Fitting a minibinder to a DUF5017 protein from Chitinophaga

A lysine stands out at this site, a lone charged side chain among isoleucines, tyrosines and small polar residues on a surface of strands and loops. It belongs to the target, a DUF5017 domain-containing protein from Chitinophaga, whose sequence here may cover just one domain.

The target is: MKTVLIILSILTMTVSCKKEPKLDTPDFNLTASSVTFEAGKEGQFDFEGTAGIISFYSGETGFEYAPPGTAGSVNKSVTVKGYSDARPTKFTYTYAAKGTYKAFFVAKNVNIYAGKEVVRAITVTVTD

The starting binder, with 63 residues and three helices, is: QSFPEVLRELVQVLREVKKRNGDDEEIIKKYVKFLVDLYEKFFNKHGYNKDEVKSIIYYFLNQ

The two are predicted to dock like this:
Amino acid sequence: MKTVLIILSILTMTVSCKKEPKLDTPDFNLTASSVTFEAGKEGQFDFEGTAGIISFYSGETGFEYAPPGTAGSVNKSVTVKGYSDARPTKFTYTYAAKGTYKAFFVAKNVNIYAGKEVVRAITVTVTD
Amino acid sequence: QSFPEVLRELVQVLREVKKRNGDDEEIIKKYVKFLVDLYEKFFNKHGYNKDEVKSIIYYFLNQ
């Protein structure tokens, strides 16, 4: 077994105690339930609150949200906020093709003991 | 195994690497890349991309 795996196994045994600190559900909301953007032009999402990590799934092919552990859970996301990034109040994104997309922002508070998340949906209508 | 459990284990392994190698940034960077790549499918299944995971790991590693 590789040295990393042996170390990981030993550490797992030492940290298996029942100490799980409390962690708040992210206070993160979108300011709208739908938006209309022009294809090829930068669109803007506005939101309130924040989280440790915020991810965006545009709803385009390959970027669709699915709950973790389901088919499609490996679809790509765009990072809105990494763990140490400053709090954003908006996020911009450009859709190339007209259509209607079901987009999602997934906000997560996470540490080495626990994690909580909220999922916020928004309908994006993209016109020519 | 949950995302926080794996995260804790990886941070603890990386803390041991730092202890053995004295905060050598290039060695730490190589181990972080190796572990994040090794666990990429697990992280994606739990809704995290590699950049997000790296940001979390570095935060707790530098505590």

Every structure and every verdict on binding below comes from computation, and none from measurement. That lysine is the target's Lys108. Further along its chain runs the stretch from Val110 to Gly115, and its Ile53, Ser55 and Tyr83 also belong to the site. All changes are made in the binder, and each mutant is compared with the template, the best design so far.

What's the likely effect of arginine in place of Leu7? Likely a loss in binding, so the template stays. The leucine, in the first helix, rests against the target's Ile112. Arginine instead hydrogen-bonds to the backbone of the target's Asn111, and the binder shifts. Its Glu52 gains a salt bridge, but its Phe3, Asn49 and Ile56 lose contacts, suggesting that the long, charged side chain unsettles the fit.

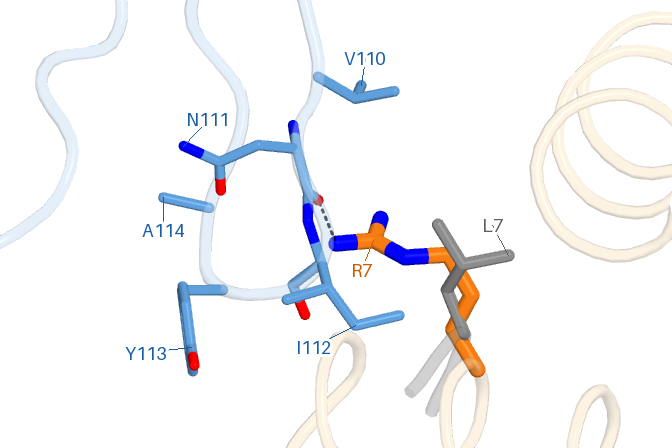
Arginine (orange, new) in place of Leu7 (gray, old), beside the target's Asn111 and Ile112 (blue). These views use one predicted model apiece and draw its polar contacts as dashes; a bond that most other predictions lack is treated as absent in the text.

Does glutamine in place of Pro4, with isoleucine in place of Val13, hurt or help? It is predicted to help, and this mutant becomes the template. Proline, early in the first helix, lies against the target's Tyr113 and Ala114. Glutamine keeps that packing, reaches Ile112 and hydrogen-bonds to the backbone of Asn111 and Ala114, which proline cannot do. Binder position 13 loses its hold on the target's Ile7, and Phe3 its packing on Val110. Glutamine is the plausible contributor, though neither change is tested alone.

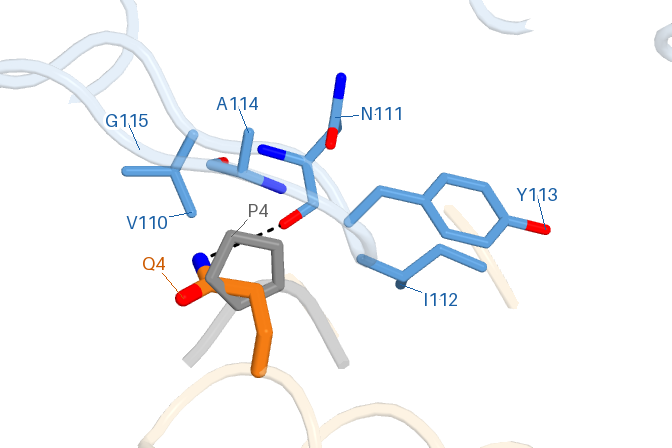
Glutamine in place of Pro4, with target residues Val110 to Gly115.

How would you rate isoleucine in place of Leu7, tryptophan in place of Arg8, threonine in place of Gln12 and glutamine in place of Glu52? Harmful, most likely, so none is kept. Position 7 lets go of the target's Ile112, and tryptophan packs there without arginine's backbone hydrogen bond or its contact with Tyr113. Threonine finds the target's Ile10, while glutamine preserves the contacts with its Ile53 and Ser55. The binder moves and loses contacts elsewhere, with no single change clearly responsible.

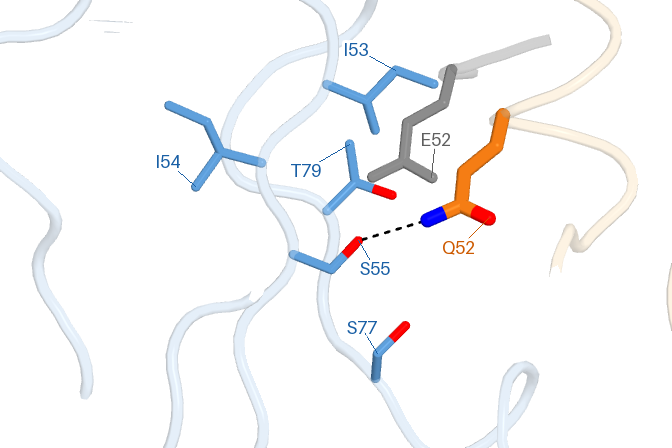
Glutamine in place of Glu52, near the target's Ile53 and Ser55.

What should we expect from arginine in place of Gln12? Likely no real change in binding, and the template stands. This first-helix glutamine has no steady partner on the target. Arginine hydrogen-bonds to the target's Ser9 as the binder shifts, but that bond, away from the main site, apparently adds little.

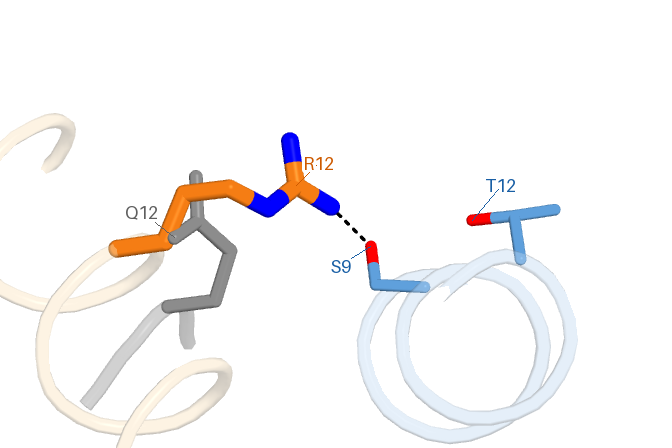
Arginine in place of Gln12, with the target's Ser9 and Thr12.

Does serine in place of Asp37 hurt or help? Neither, by prediction, so aspartate stays. At this second-helix position neither side chain steadily meets the target, which probably explains why removing the charge matters so little.

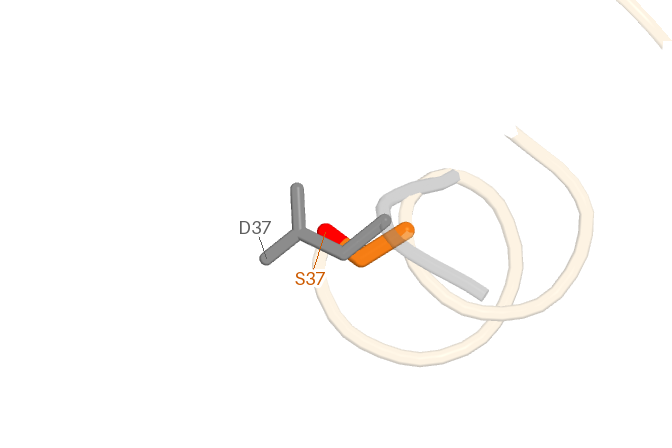
Serine in place of Phe60's distant neighbor Asp37, with no target residue close enough to draw.

How does leucine in place of Phe60 rate? Beneficial, most likely, and it joins the template. Phenylalanine, near the end of the third helix, touches the target's Tyr83, Asn111 and Ile112. Leucine keeps only Asn111, while the binder's Leu7 and Arg8 also lose some packing. The contacts do not explain the gain; perhaps the smaller hydrophobic side chain fits more comfortably.

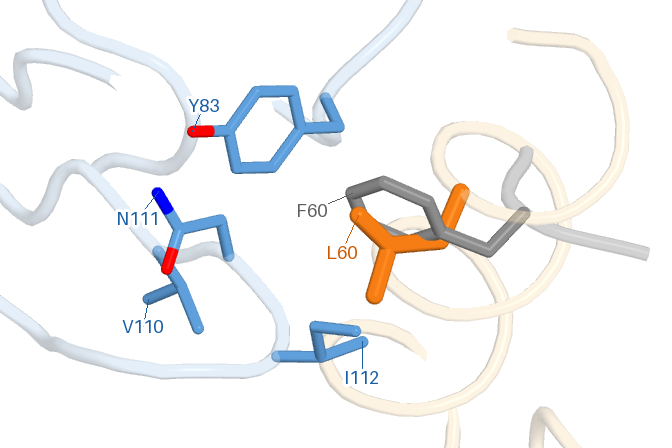
Leucine in place of Phe60, among the target's Tyr83, Asn111 and Ile112.

What's the likely effect of glutamine in place of Tyr48 and phenylalanine in place of Tyr59? Likely a large loss in binding, and both tyrosines stay. In the template, Tyr48 reaches from a loop to the target's Ile53, Lys108 and Val110, while Tyr59 in the third helix leans on its Tyr83. The mutant cannot be placed reliably on the target. Losing the ring at 48 seems more disruptive than losing a hydroxyl at 59, but that is an inference.

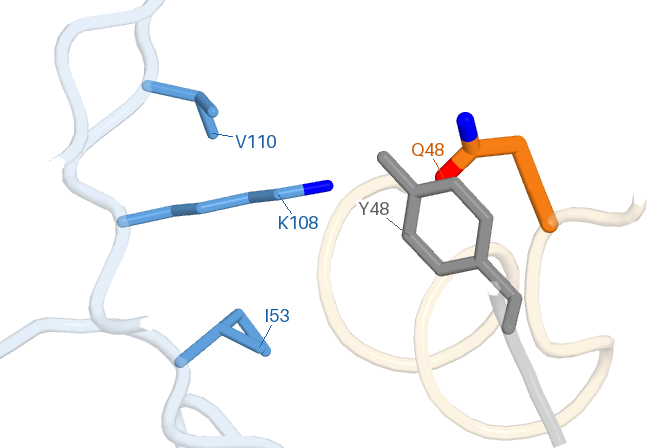
Glutamine in place of Tyr48, with the target's Ile53, Lys108 and Val110.

Is binding hurt or helped by methionine in place of Phe3, glutamate in place of Leu7, aspartate in place of Gly47 and glutamine in place of Leu60? It is predicted to be badly hurt, and all are dropped. Phe3 and Leu7 only graze the target's Val110, the loop's Gly47 accepts a backbone hydrogen bond from Lys108, and Leu60 meets Asn111. No dependable arrangement emerges for the mutant. Polar groups near a hydrophobic patch could be responsible, as could a loop deprived of glycine's flexibility.

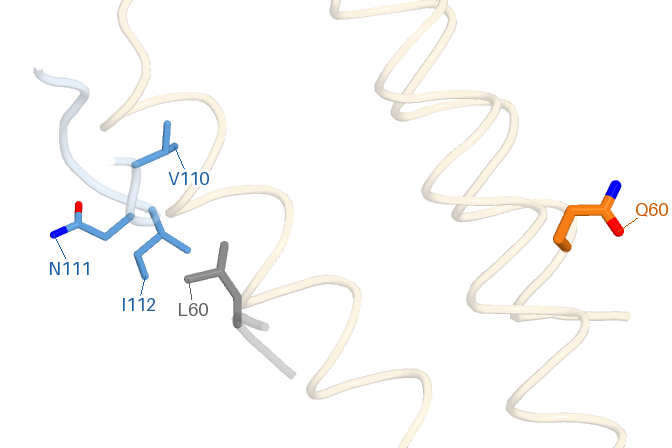
Glutamine in place of Leu60, laid onto the template's pose near the target's Val110, Asn111 and Ile112.

How would you rate methionine in place of Leu7, asparagine in place of Arg8, tryptophan in place of Lys45 and lysine in place of Asn49? Very harmful, most likely, so the template stands. Methionine loses leucine's light touch, and the short asparagine merely brushes the target's Ile112, where arginine packs and hydrogen-bonds. Tryptophan, in the second helix, settles against the target's Gly69 with a bond between backbones, and lysine maintains the loop's bonds to Ser77 and Thr79. The binder shifts, and its Gln4 loses the bond to Asn111. A loosened first helix may outweigh the new contacts.

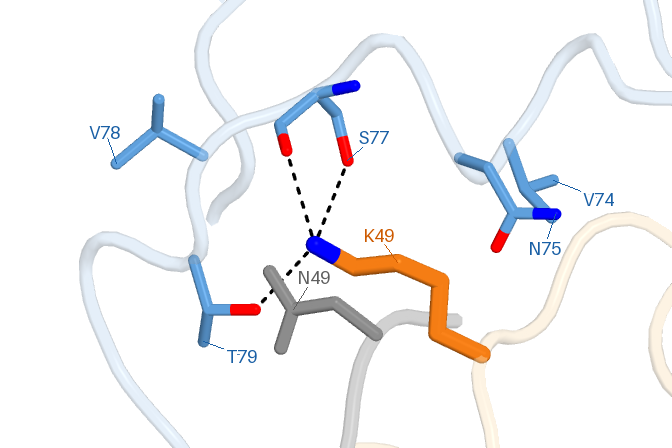
Lysine in place of Asn49, near the target's Ser77 and Thr79.

What follows from lysine in place of both Tyr48 and the binder's Ser55? Likely a steep loss in binding, and neither is kept. Tyr48 packs against the target's Lys108 and its hydrophobic neighbors, while the serine, in the third helix, nestles against Gly82 and Tyr83 and bonds to the latter's backbone. The mutant's placement is uncertain. One new lysine may repel Lys108, and the other may be too long for the serine's space.

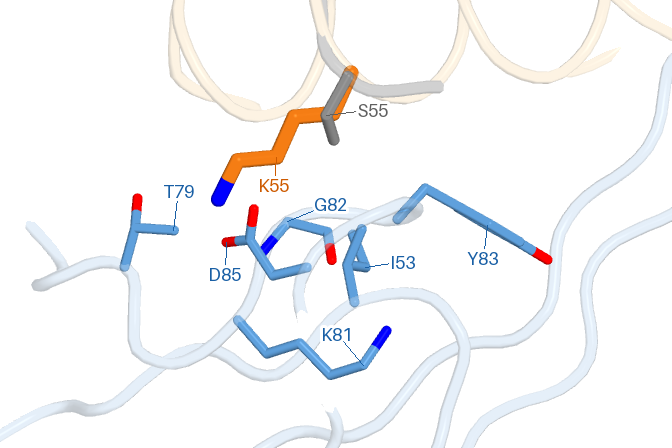
Lysine in place of the binder's Ser55, laid onto the template's pose beside the target's Gly82 and Tyr83.

Do phenylalanine in place of Gln4, leucine in place of Val11, threonine in place of Asn49 and histidine in place of Tyr59 hurt or help? Together they are predicted to help, and all enter the template. Phenylalanine trades glutamine's hydrogen bonds for broad packing on the target's Val110 and Ile112 through Gly115. Leucine touches Ile112 more lightly than valine, threonine gives up the bonds to Ser77 and Thr79, and histidine keeps a ring against Tyr83. The binder's Glu52 gains a salt bridge with Lys108 and its Arg8 regains Tyr113, although its Tyr48 and Ser55 lose some packing. The credit belongs to the set.

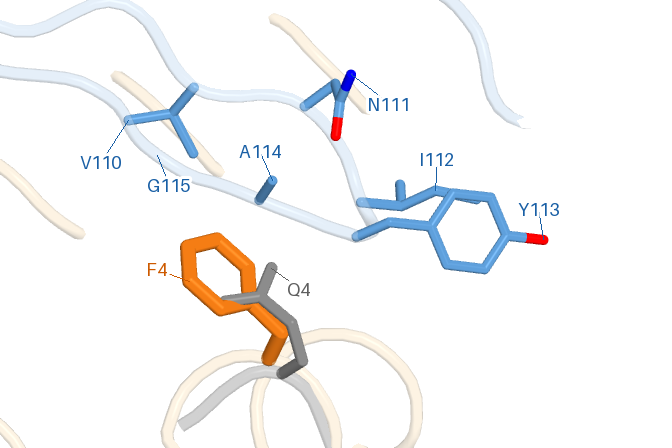
Phenylalanine in place of Gln4, with the old binder laid onto the new pose along the target's Val110 to Gly115.

How do aspartate in place of Glu52 and valine in place of Leu60 rate? Harmful, most likely, and both are set aside. Aspartate retains the salt bridge and the contact with the target's Ile53, but no longer packs on Lys108 or bonds to the target's Ser55. Valine keeps Ile112 and loses Asn111. Despite added packing by the binder's Leu7 and Tyr48, these shorter third-helix side chains may lack the necessary reach.

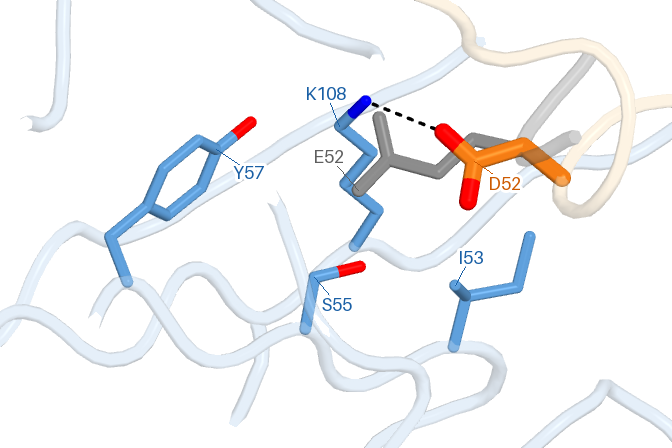
Aspartate in place of Glu52, with the target's Ile53, Ser55 and Lys108.

What's the likely effect of lysine in place of Arg8, arginine in place of Gln12, glutamate in place of Arg20 and histidine in place of Lys45? Likely a loss in binding, leaving the template unchanged. Lysine still lies against the target's Ile112 and Tyr113 but lacks arginine's backbone hydrogen bond. In a shifted pose, Arg12 bonds to the target's Ser9, the backbone of His45 bonds to its Gly69, and position 20 remains uninvolved. The missing bond at position 8 is a reasonable suspect, though not an isolated one.

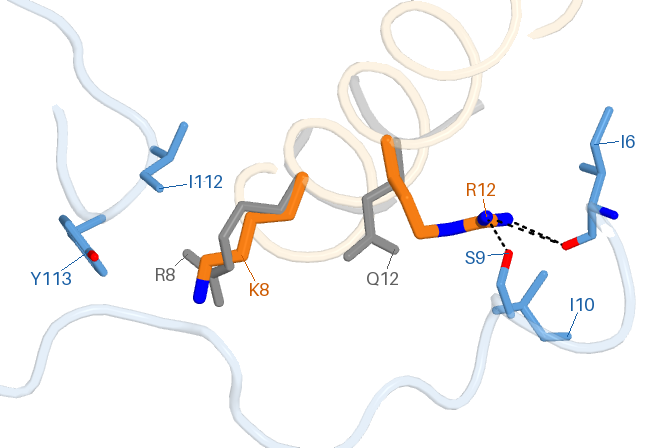
Lysine in place of Arg8 and arginine in place of Gln12, with the target's Ser9, Ile112 and Tyr113.

Does glutamate in place of Phe4 hurt or help? It is expected to hurt greatly, so phenylalanine stays. Glutamate still meets the target's Ile112, Tyr113 and Ala114 and adds a bond to the backbone of Gly115, but it loses Val110, and the binder's Arg8 slips off Tyr113. Since neutral glutamine serves in an earlier template, the cost probably comes from putting a charge on this hydrophobic surface as well as from losing the ring.

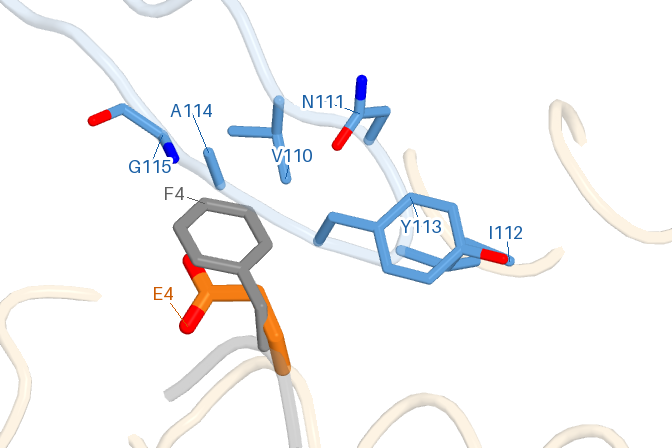
Glutamate in place of Phe4, with target residues Val110 to Gly115.

How would you rate isoleucine in place of Thr49 and valine in place of the binder's Ser55? Very harmful, most likely, and neither is adopted. Threonine only skims the target's Tyr57 and Ser77, whereas serine hydrogen-bonds to the backbone of Tyr83. The mutant yields no trustworthy complex. Valine is branched and has no hydroxyl to make that bond, so it is the likelier cause.

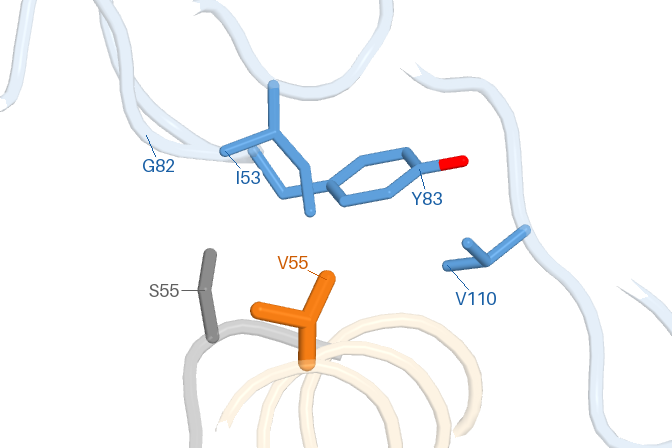
Valine in place of the binder's Ser55, near the target's Gly82 and Tyr83.

What should we expect from tyrosine in place of Gln12 and lysine in place of Glu52? Likely a large loss in binding, so the template holds. Gln12 has no steady partner, while Glu52 engages the target's Ile53, Ser55 and Lys108. Where this mutant sits is unclear, but reversing the charge probably turns the salt bridge into a repulsion.

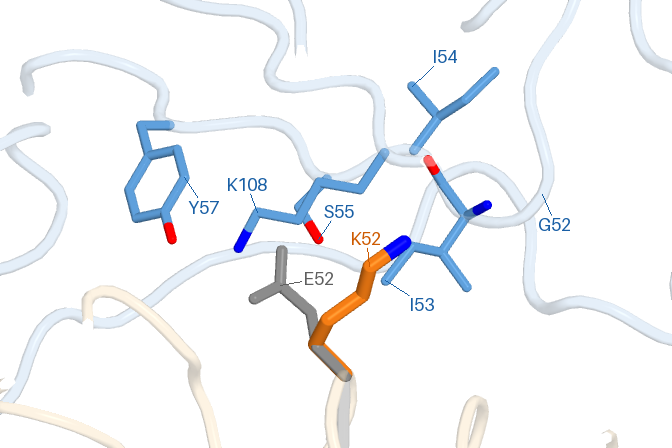
Lysine in place of Glu52, laid onto the template's pose with the target's Ile53, Ser55 and Lys108.

Does leucine in place of Gln12 hurt or help? Neither, as modelled, and glutamine stays. Neither side chain makes a lasting target contact, so the added hydrophobic surface seems to go unused.

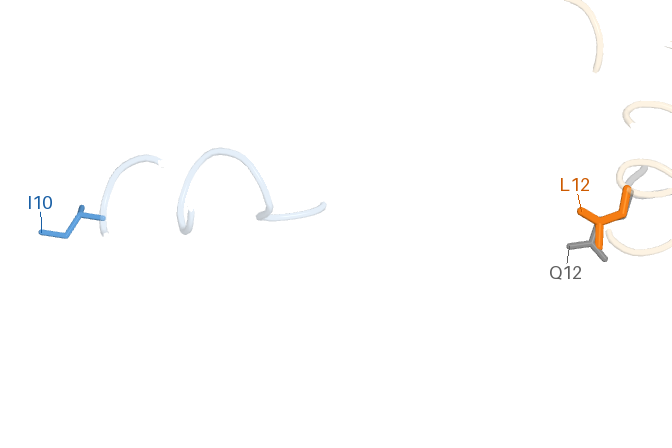
Leucine in place of Gln12, with the target's Ile10.

How does arginine in place of Gln12 rate on the present template? Neutral, most likely, and it is not kept. This time arginine, like glutamine, finds no steady partner, which suggests that position 12 contributes little.

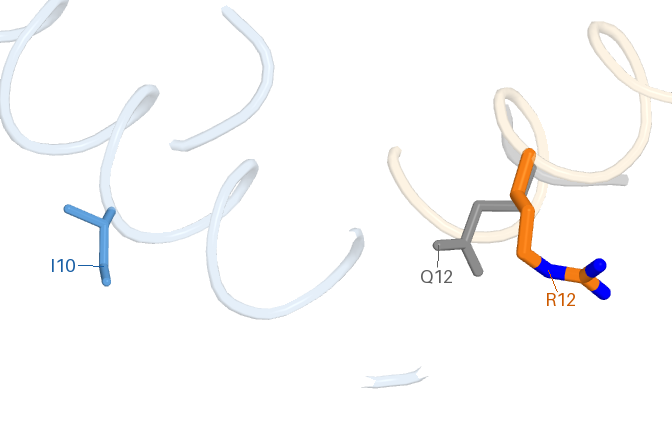
Arginine in place of Gln12, with the target's Ile10.

The best design overall carries Phe4, Leu11, Ile13, Thr49, His59 and Leu60. It is predicted to bind far better than the starting design, and its interface is modelled with confidence.

Its sequence is: QSFFEVLRELLQILREVKKRNGDDEEIIKKYVKFLVDLYEKFFNKHGYTKDEVKSIIYHLLNQ

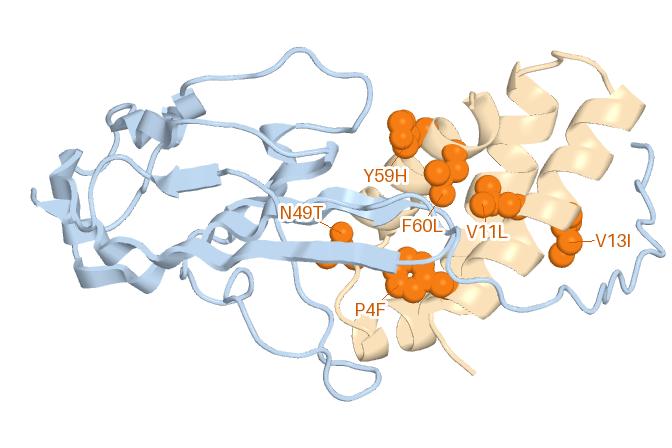
The final complex, with the target pale blue, the binder pale orange and side chains that differ from the start as orange spheres.

The predictions favor a binder that covers the target's Val110 to Gly115 with an aromatic ring at position 4, an arginine at 8 that reaches the backbone of Ile112, and a medium-sized hydrophobic residue, leucine, at 60. Around the target's Lys108, they favor glutamate at 52 for the salt bridge, with glycine at 47 and tyrosine at 48 in the loop. At its Tyr83, the favored design offers a small hydrogen-bonding serine at 55, isoleucine at 56 and a ring at 59. Only the preferences at 4 and 60 in this network rest on single changes; the others come from grouped changes or retained contacts.

The predictions disfavor charge at binder positions 4 and 7 and, less certainly, lysine facing Lys108, shorter side chains at 8 and 52, and bulk at 55. Positions 12 and 37 appear tolerant, and a new hydrogen bond alone is no promise of better predicted binding.